Mutations in a minibinder against a metallo-beta-lactamase domain-containing protein

The target was a metallo-beta-lactamase domain-containing protein from Lactobacillaceae.

Target sequence: MELTVLGFYGGYPYNNIGTSGYLLKTKDFNLLIDCGSGVLMSLENVLDPLKLNAVILSHYHADHIADVGVLQYYWQLHEKRYQTDILPIYGHTLDKVQFDALTWPNATQKVAFDPNKVNNIGPFDISFLKTVHPVPAFAIRIKNRDNGKVLVYTADSRYFEELIDFSQNADLMIADTNFFANKTDQIWHMTTAQVGELAKKAKVKKLLISHLPQVNDFQRLLSETKKAVDGKVDVVLPKVGMKINL

Starting binder sequence: NEELKRRFRALNVELVALYDANEEMSEKFDGFSEEQQAEAARELIRIRAEARQVEGEIKIVERRMDAERAAAQ

Computed backbone of the complex, before any changes:
């Protein structure tokens, strides 16, 4: 399966790069993971959007859903709409207004995921962990049944120990890395040092740092994170259109 | 500096309380009467507007704290 980065900034777009969105592509199933600002435009460069099979949303902060509305219009208004089905959009039910908005008649349909069980979506077995964030948000563990590979997406969270077991042995982890290591006080995101420690303790194979702050010093983000994994994890910076094969 | 830290913590407590109220009302919504659902829908809109404002204030305070920390180095 192939992961493509569509947007990786936290909060708002910066330097013509959007906010959270990732395409997980298999032979027969294309999953969009979050749909932030600029994600539809980035998606068009790598996949016909009408080839999506599902969308899954970790939570309903604007930087993870900003393009849902235009994706719904894309489905409603596109001249080739008659060639595709209703697009399912998976979300949690802990915010009724936002969950109800995922349905747009004859375009998209809200689908509740169950955070207390394994959810079967296409070729994937998907598990969830409620994160530590001001809004209900869920980390997402995706196992491909066909090849046994595991993707973990932390979504938005401060560091907490349950993330370690949830992320155990992931082939790829995409982690909320919104702060440099010297950030202190109560925060709702992770630092480079915390993300590196998480990835090391969970024994992940590859760590993609994401949900980045609006800085130009990507090398500091990378070097701090590499220091924290102590040579035990392959750490990569995001780039829009970047592909990672699993 | 201490006042900014106190305000930051207080704002985050308020934000969590607002979203906890939103979550509870969302879970109970379908069990409400039609009149209660109409009131709950208006309240959910108000809570979300307040939470958005508090999130903005948190970010302003956090940036001031970061600027003061940087100036002290």
């Amino acid at each position: 399966m192939e992961l493509t980065v569509l947007g990786f900034y936290g909060g708002y777009p910066y330097n013509n790069i959007g906010t959270s969105g990732y395409l997980l592509k298999t032979k027969d199933f294309n999953l969009l993971i979050d749909c932030g600002s600029g994600v539809l435009m980035s998606l068009e460069n790598v996949l016909d959007p009408l080839k999506l099979n599902a969308v899954i949303l970790s939570h309903y902060h604007a930087d993870h859903i900003a393009d849902v509305g235009v994706l719904q219009y894309y489905w409603q208004l596109h001249e080739k709409r008659y060639q595709t089905d209703i697009l399912p959009i998976y979300g949690h039910t802990l915010d009724k207004v936002q969950f109800d908005a995922l349905t747009w008649p004859n375009a998209t349909q809200k689908v509740a995921f169950d955070p207390n069980k394994v959810n079967n979506i296409g070729p994937f077995d998907i598990s969830f962990l409620k994160t530590v964030h001001p809004v209900p948000a869920f980390a997402i563990r995706i196992k491909n049944r066909d090849n046994g590979k595991v993707l973990v997406y932390t979504a938005d969270s401060r560091y907490f120990e349950e993330l370690i077991d949830f992320s155990q042995n992931a082939d790829l982890m995409i982690a909320d890395t919104n702060f440099f290591a010297n950030k202190t006080d109560q925060i709702w995101h992770m630092t480079t040092a915390q993300v590196g420690e998480l990835a090391k303790k969970a024994k992940v194979k590859k760590l993609l740092i994401s949900h980045l702050p609006q800085v130009n010093d990507f090398q500091r983000l990378l070097s701090e994170t590499k220091k924290a994994v102590d040579g035990k994890v392959d750490v990569v910076l995001p780039k829009v259109g970047m592909k990672i094969n699993l | 500096n201490e006042e900014l830290k106190r305000r930051f913590r207080a704002l985050n407590v308020e934000l969590v309380a607002l979203y906890d109220a939103n979550e509870e009302m969302s879970e109970k919504f379908d069990g409400f009467s039609e009149e209660q659902q109409a009131e709950a829908a208006r309240e959910l809109i108000r809570i979300r507007a307040e939470a958005r404002q508090v999130e903005g204030e948190i970010k302003i305070v956090e940036r001031r704290m970061d600027a003061e920390r940087a100036a002290a180095q």

All structures and outcomes here were computed predictions, and none was confirmed by experiment.

1. Given Glu55 to Leu in the binder's second helix, binding was expected to be weaker than for the starting design. Glu55 had made a hydrogen bond to target His61, which a leucine side chain cannot do. The candidate could not be placed reliably on the target, so the missing bond was only a likely explanation. The starting design remained the current lead.

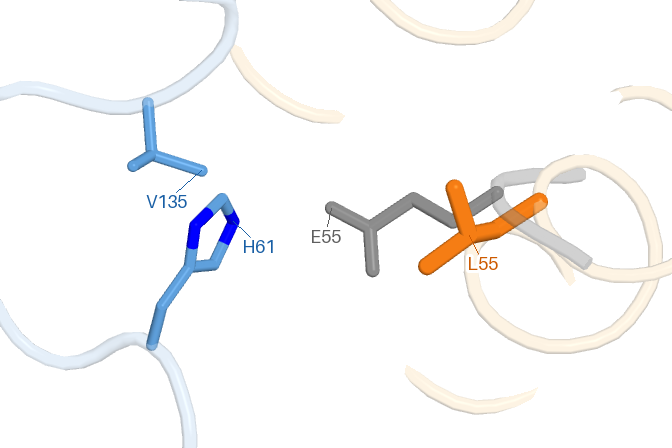
Binder Glu55 to Leu near target His61 and Val135, with the old side chain in gray, the new one in orange and target residues in blue. Each close-up shows one of several predicted models, with close polar atoms joined by dashes; the description keeps to bonds found in a majority of the models.

2. The binder with Leu15 to Phe in the first helix and Glu55 to Asp in the second was predicted to bind far less avidly than the current lead. Leu15 had rested against target Pro134, where a phenyl ring may have been too bulky, and the shorter aspartate may have fallen short of target His61. With two mutations and no dependable model of the complex, the blame could not be divided. Both were dropped.

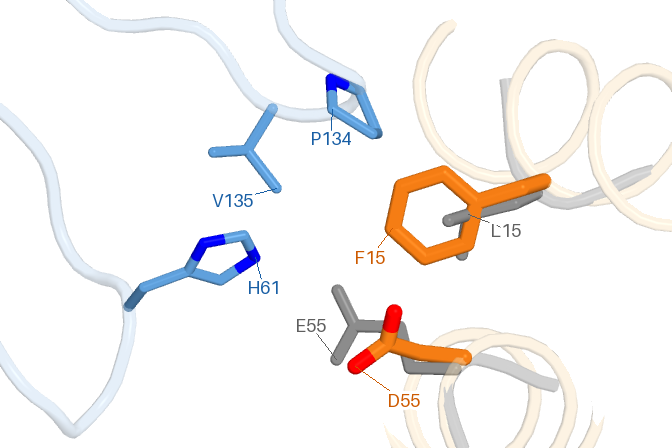
Binder Leu15 to Phe and Glu55 to Asp, overlaid on the earlier pose, with target His61, Pro134 and Val135.

3. With Tyr19 to Val in the first helix, the modelled grip on the target was worse. The tyrosine had covered target Pro134 and Val135, a nonpolar stretch of loop well suited to an aromatic ring. Valine was probably too short to span it, although the candidate's position on the target was uncertain. Tyr19 stayed.

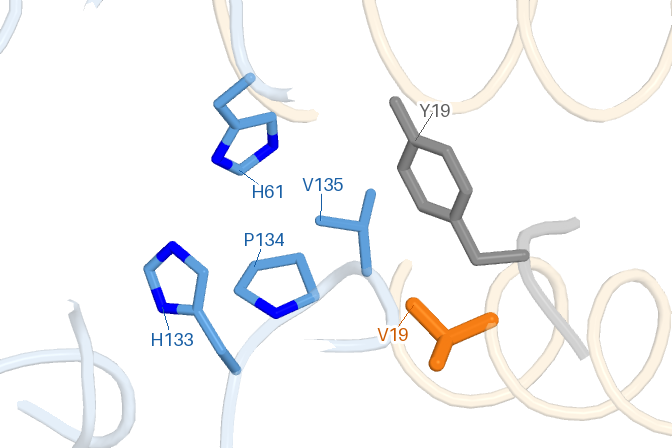
Binder Tyr19 to Val beside target His61, His133, Pro134 and Val135.

4. The Asp66 to His mutant was expected to bind less avidly than the current lead. Asp66, late in the second helix, had formed a salt bridge with target Lys183. No trustworthy pose emerged for the mutant, but a largely neutral histidine would presumably have given up that charge pairing. The aspartate was retained.

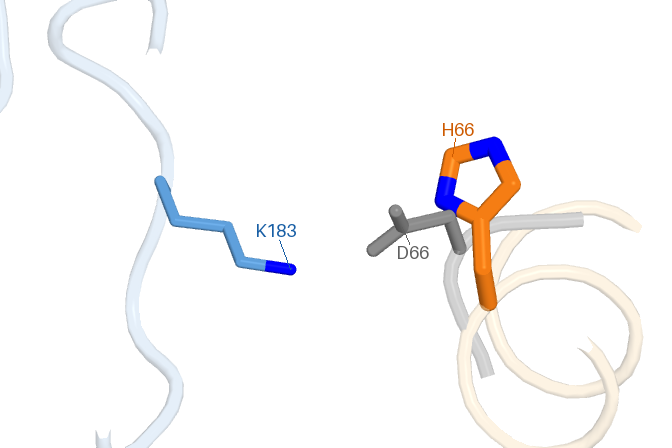
Binder Asp66 to His next to target Lys183.

5. For Glu23 to Phe in the first helix, the prediction was greatly diminished binding. Glu23 had done two jobs, lying against target Leu94 and pairing its carboxylate with target Lys130. Phenylalanine could offer packing but no charge, which suggested that the salt bridge mattered or that the ring did not fit. The complex was too uncertain to tell which, and the mutation was discarded.

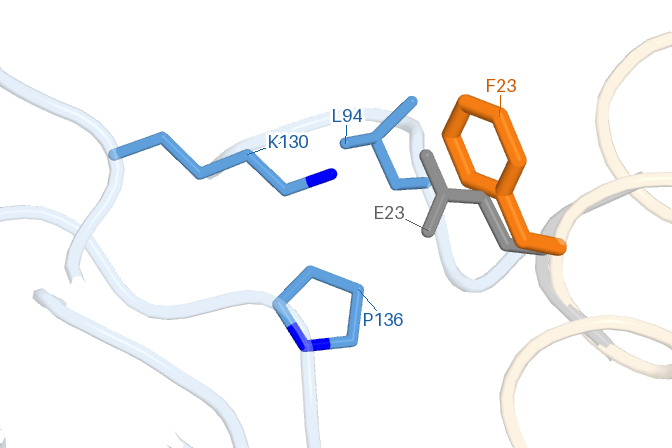
Binder Glu23 to Phe, overlaid on the earlier pose, with target Leu94, Lys130 and Pro136.

6. The binder carrying Ala41 to Lys in the second helix was predicted to bind more avidly than the current lead. The alanine had made no consistent contact, whereas the lysine just reached Asp100 on a target helix. Opposite charges attract even without close packing, which may explain how so light a touch helped. This candidate became the current lead.

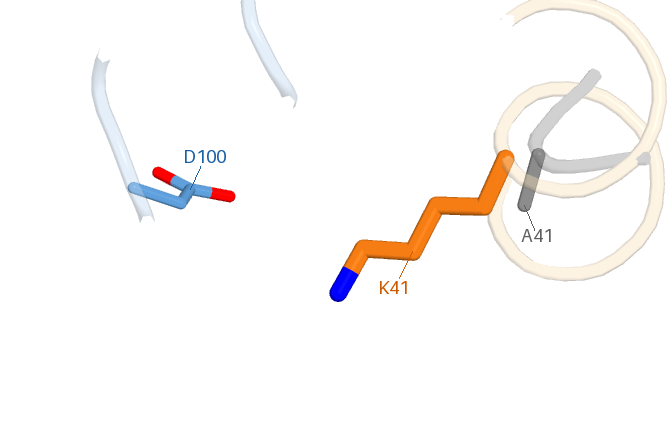
Binder Ala41 to Lys with target Asp100.

7. With Arg63 to Leu in the second helix, the computed grip was about the same. Arg63 had only grazed target Tyr12, and the leucine found no lasting partner. The position seemed peripheral, since even removing its charge made little difference. The current lead kept Arg63.

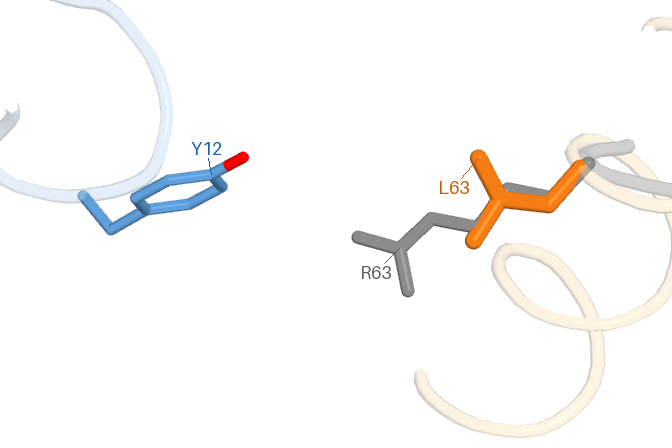
Binder Arg63 to Leu with target Tyr12.

8. The double mutant Asn22 to Ile and Glu27 to Leu, both in the first helix, was expected to bind more avidly than the current lead. Position 22 exchanged a hydrogen bond to target Asp95 for packing against the same residue. Leu27 lay against target Leu94 as the glutamate had, plausibly making a better match for that hydrophobic side chain. Neither mutation was tested alone, so neither could take the credit. Both were carried forward.

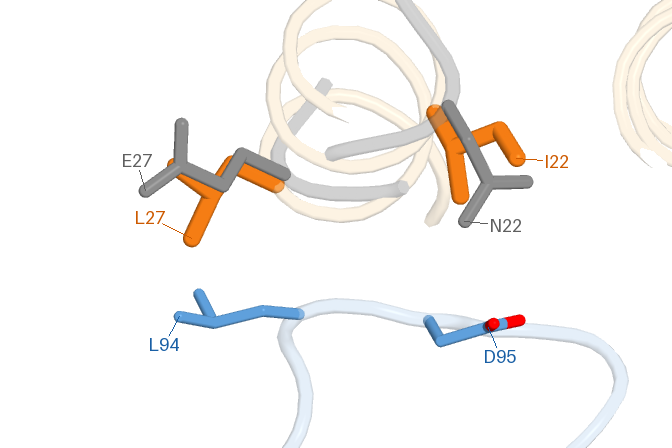
Binder Asn22 to Ile and Glu27 to Leu beside target Leu94 and Asp95.

9. Given Leu44 to Met in the second helix, predicted binding improved. The leucine had touched target Val97, while the longer, more flexible methionine reached both Val97 and Lys96. Binder Lys41 also settled against target Val97, although binder Asp30 lost its salt bridge to target Lys96. The broader packing on this target helix apparently outweighed that loss, and the candidate became the current lead.

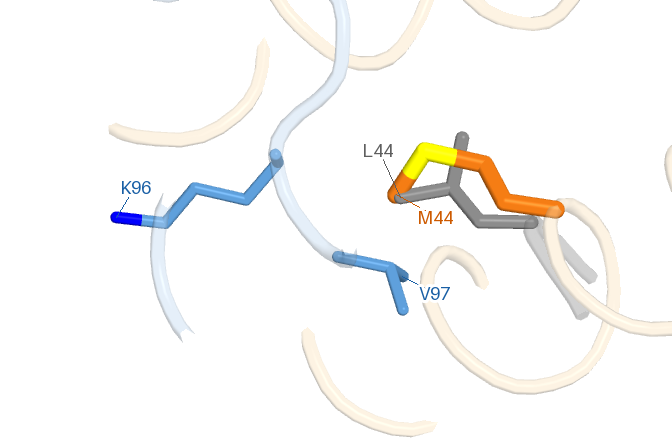
Binder Leu44 to Met with target Lys96 and Val97.

10. The binder with Asn12 to Leu in the first helix was predicted to bind far less avidly than the current lead. Both side chains lay against target Ile187 and Trp188, but only asparagine made a hydrogen bond to the tryptophan. Further along the helix, binder Val16 lost its contact with target Trp188, and binder Tyr19 its contact with target Pro134. The hydrogen bond may therefore have helped to seat the helix. Asn12 was kept.

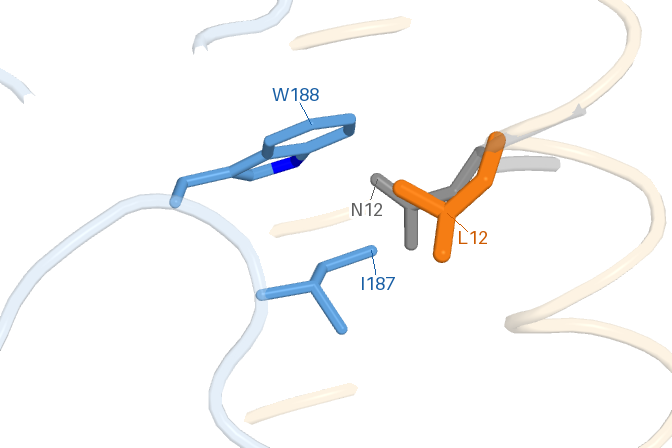
Binder Asn12 to Leu beside target Ile187 and Trp188.

11. With Ser26 to Ile in the first helix, the modelled grip was far worse. The serine had nestled against target Leu94, Asp95 and Lys96 and hydrogen-bonded to the backbone of Lys96. A branched isoleucine has no hydroxyl and probably needed more room than the site offered, though there was no reliable pose to confirm a clash. The current lead was unchanged.

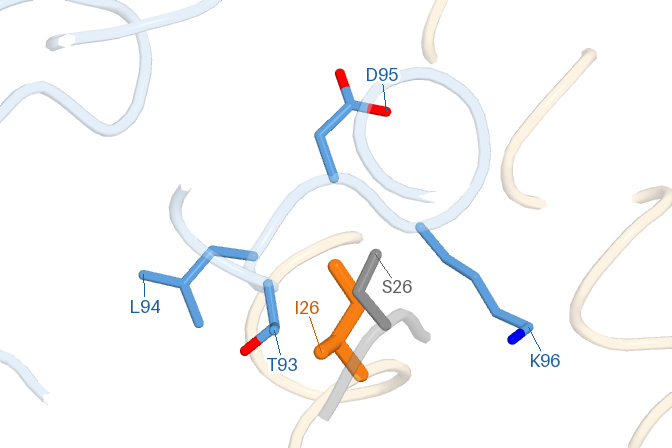
Binder Ser26 to Ile with target Thr93, Leu94, Asp95 and Lys96.

12. The Asn12 to Ile mutant was expected to bind less avidly than the current lead. Isoleucine still touched target Trp188, but lost both the hydrogen bond to it and the contact with target Ile187. In the binder's second helix, Met65 left target Asp185, Arg69 lost a hydrogen bond to target Thr184, and Asp66 approached the like charge of target Asp185. As with leucine, the missing amide was the likeliest root of the loss, and Asn12 stayed.

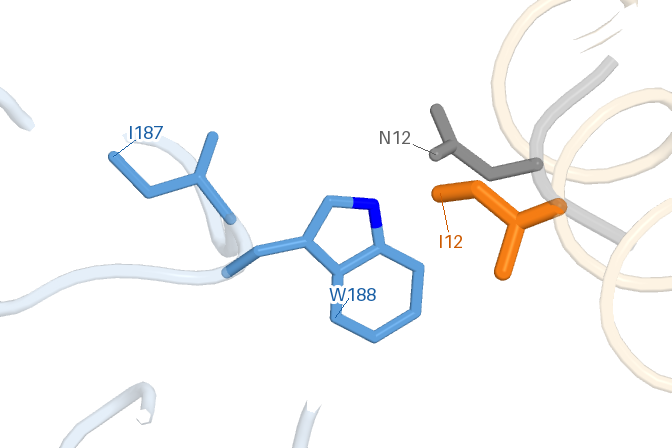
Binder Asn12 to Ile beside target Ile187 and Trp188.

13. For Arg48 to Gly in the second helix, predicted binding was essentially unaltered. The arginine had formed a salt bridge with target Asp95 and leaned on target Gln98, while glycine made no persistent contact. The contacts did not explain why this cost so little, particularly as glycine tends to destabilize helices. The current lead retained Arg48.

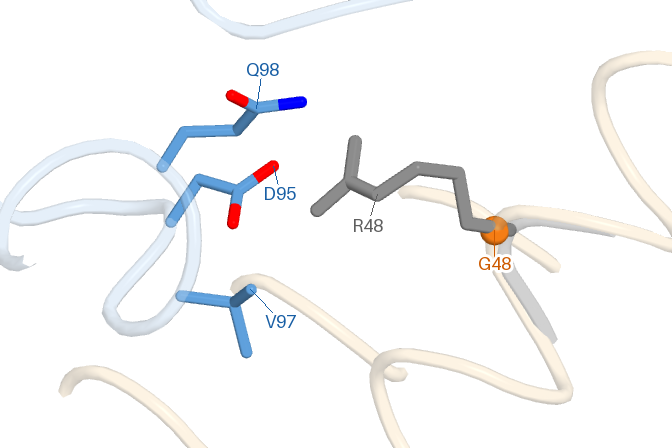
Binder Arg48 to Gly with target Asp95, Val97 and Gln98.

14. The binder with Ile22 to Arg was predicted to bind less avidly than the current lead. Arg22 formed a salt bridge with target Asp95, where isoleucine had simply packed. Binder Glu23 gained contact with target Pro136, and binder Asp30 regained its bridge to target Lys96. Against that, binder Met44 came away from target Lys96, and binder Arg48 from target Asp95 and Gln98. Since Arg48 had seemed dispensable, the lost packing of Ile22 and Met44 was the more plausible cause. Ile22 was kept.

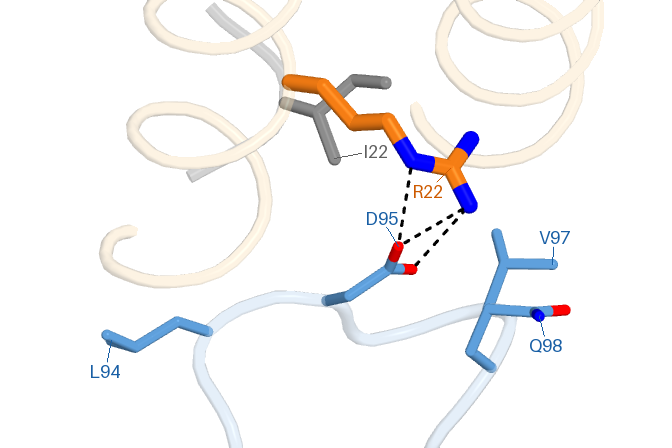
Binder Ile22 to Arg with target Leu94, Asp95, Val97 and Gln98.

15. With Lys41 to Arg, the computed grip was about the same. In the current lead, Lys41 lay against target Val97 and by now formed a salt bridge with target Asp100. Arginine preserved the bridge, but gave up the packing and sat near the positive charge of target Lys96. Either basic residue seemed able to serve, and the lysine stayed.

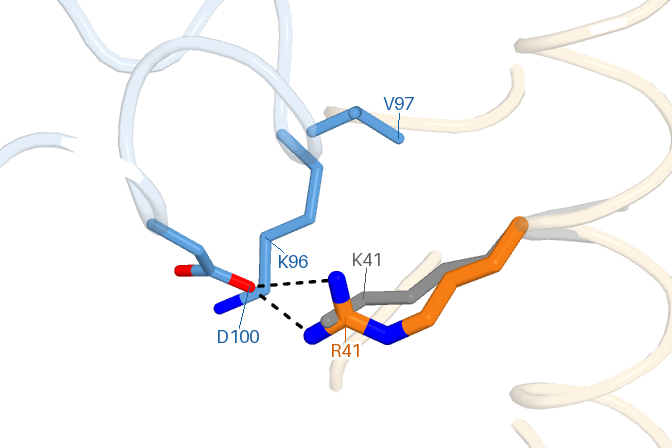
Binder Lys41 to Arg with target Lys96, Val97 and Asp100.

The best design overall was candidate 9, which combined Asn22 to Ile, Glu27 to Leu, Ala41 to Lys and Leu44 to Met. It was predicted to bind far better than the starting design, and its interface was modelled with confidence.

Final binder sequence: NEELKRRFRALNVELVALYDAIEEMSLKFDGFSEEQQAEAKREMIRIRAEARQVEGEIKIVERRMDAERAAAQ

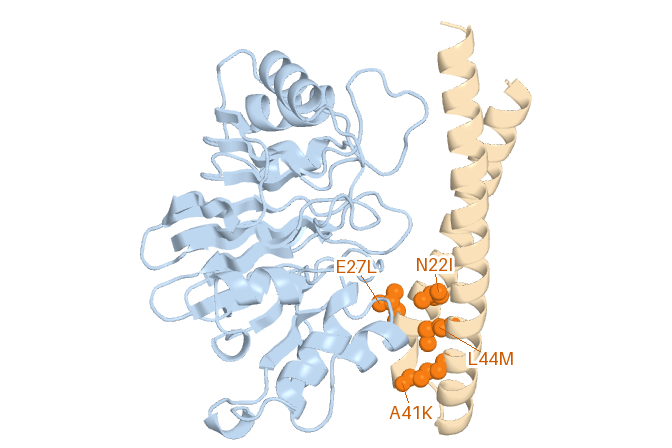
The whole final complex, with the target in pale blue, the binder in pale orange and the side chains that differ from the start as orange spheres.

On the binder's first helix, the predictions favored three well-placed polar residues: Asn12 bonding to target Trp188, Glu23 pairing with target Lys130, and a small Ser26 meeting the backbone of target Lys96. Among these, they favored a large ring at position 19 over target Pro134 and Val135, with Leu15 alongside, although Leu15 was never varied alone. Aliphatic residues at 22 and 27, tested only as a pair, were preferred against target Asp95 and Leu94.

On the second helix, the predictions favored a basic residue at 41 facing target Asp100, methionine at 44 across target Lys96 and Val97, glutamate at 55 for target His61, and aspartate at 66 for target Lys183. Binder positions 48 and 63 tolerated the one replacement each received. The changes to avoid, by these predictions, were hydrophobic replacements at binder positions 12, 23, 26 and 55, a small side chain at 19, loss of the negative charge at 66, and arginine at 22, despite the salt bridge it offered.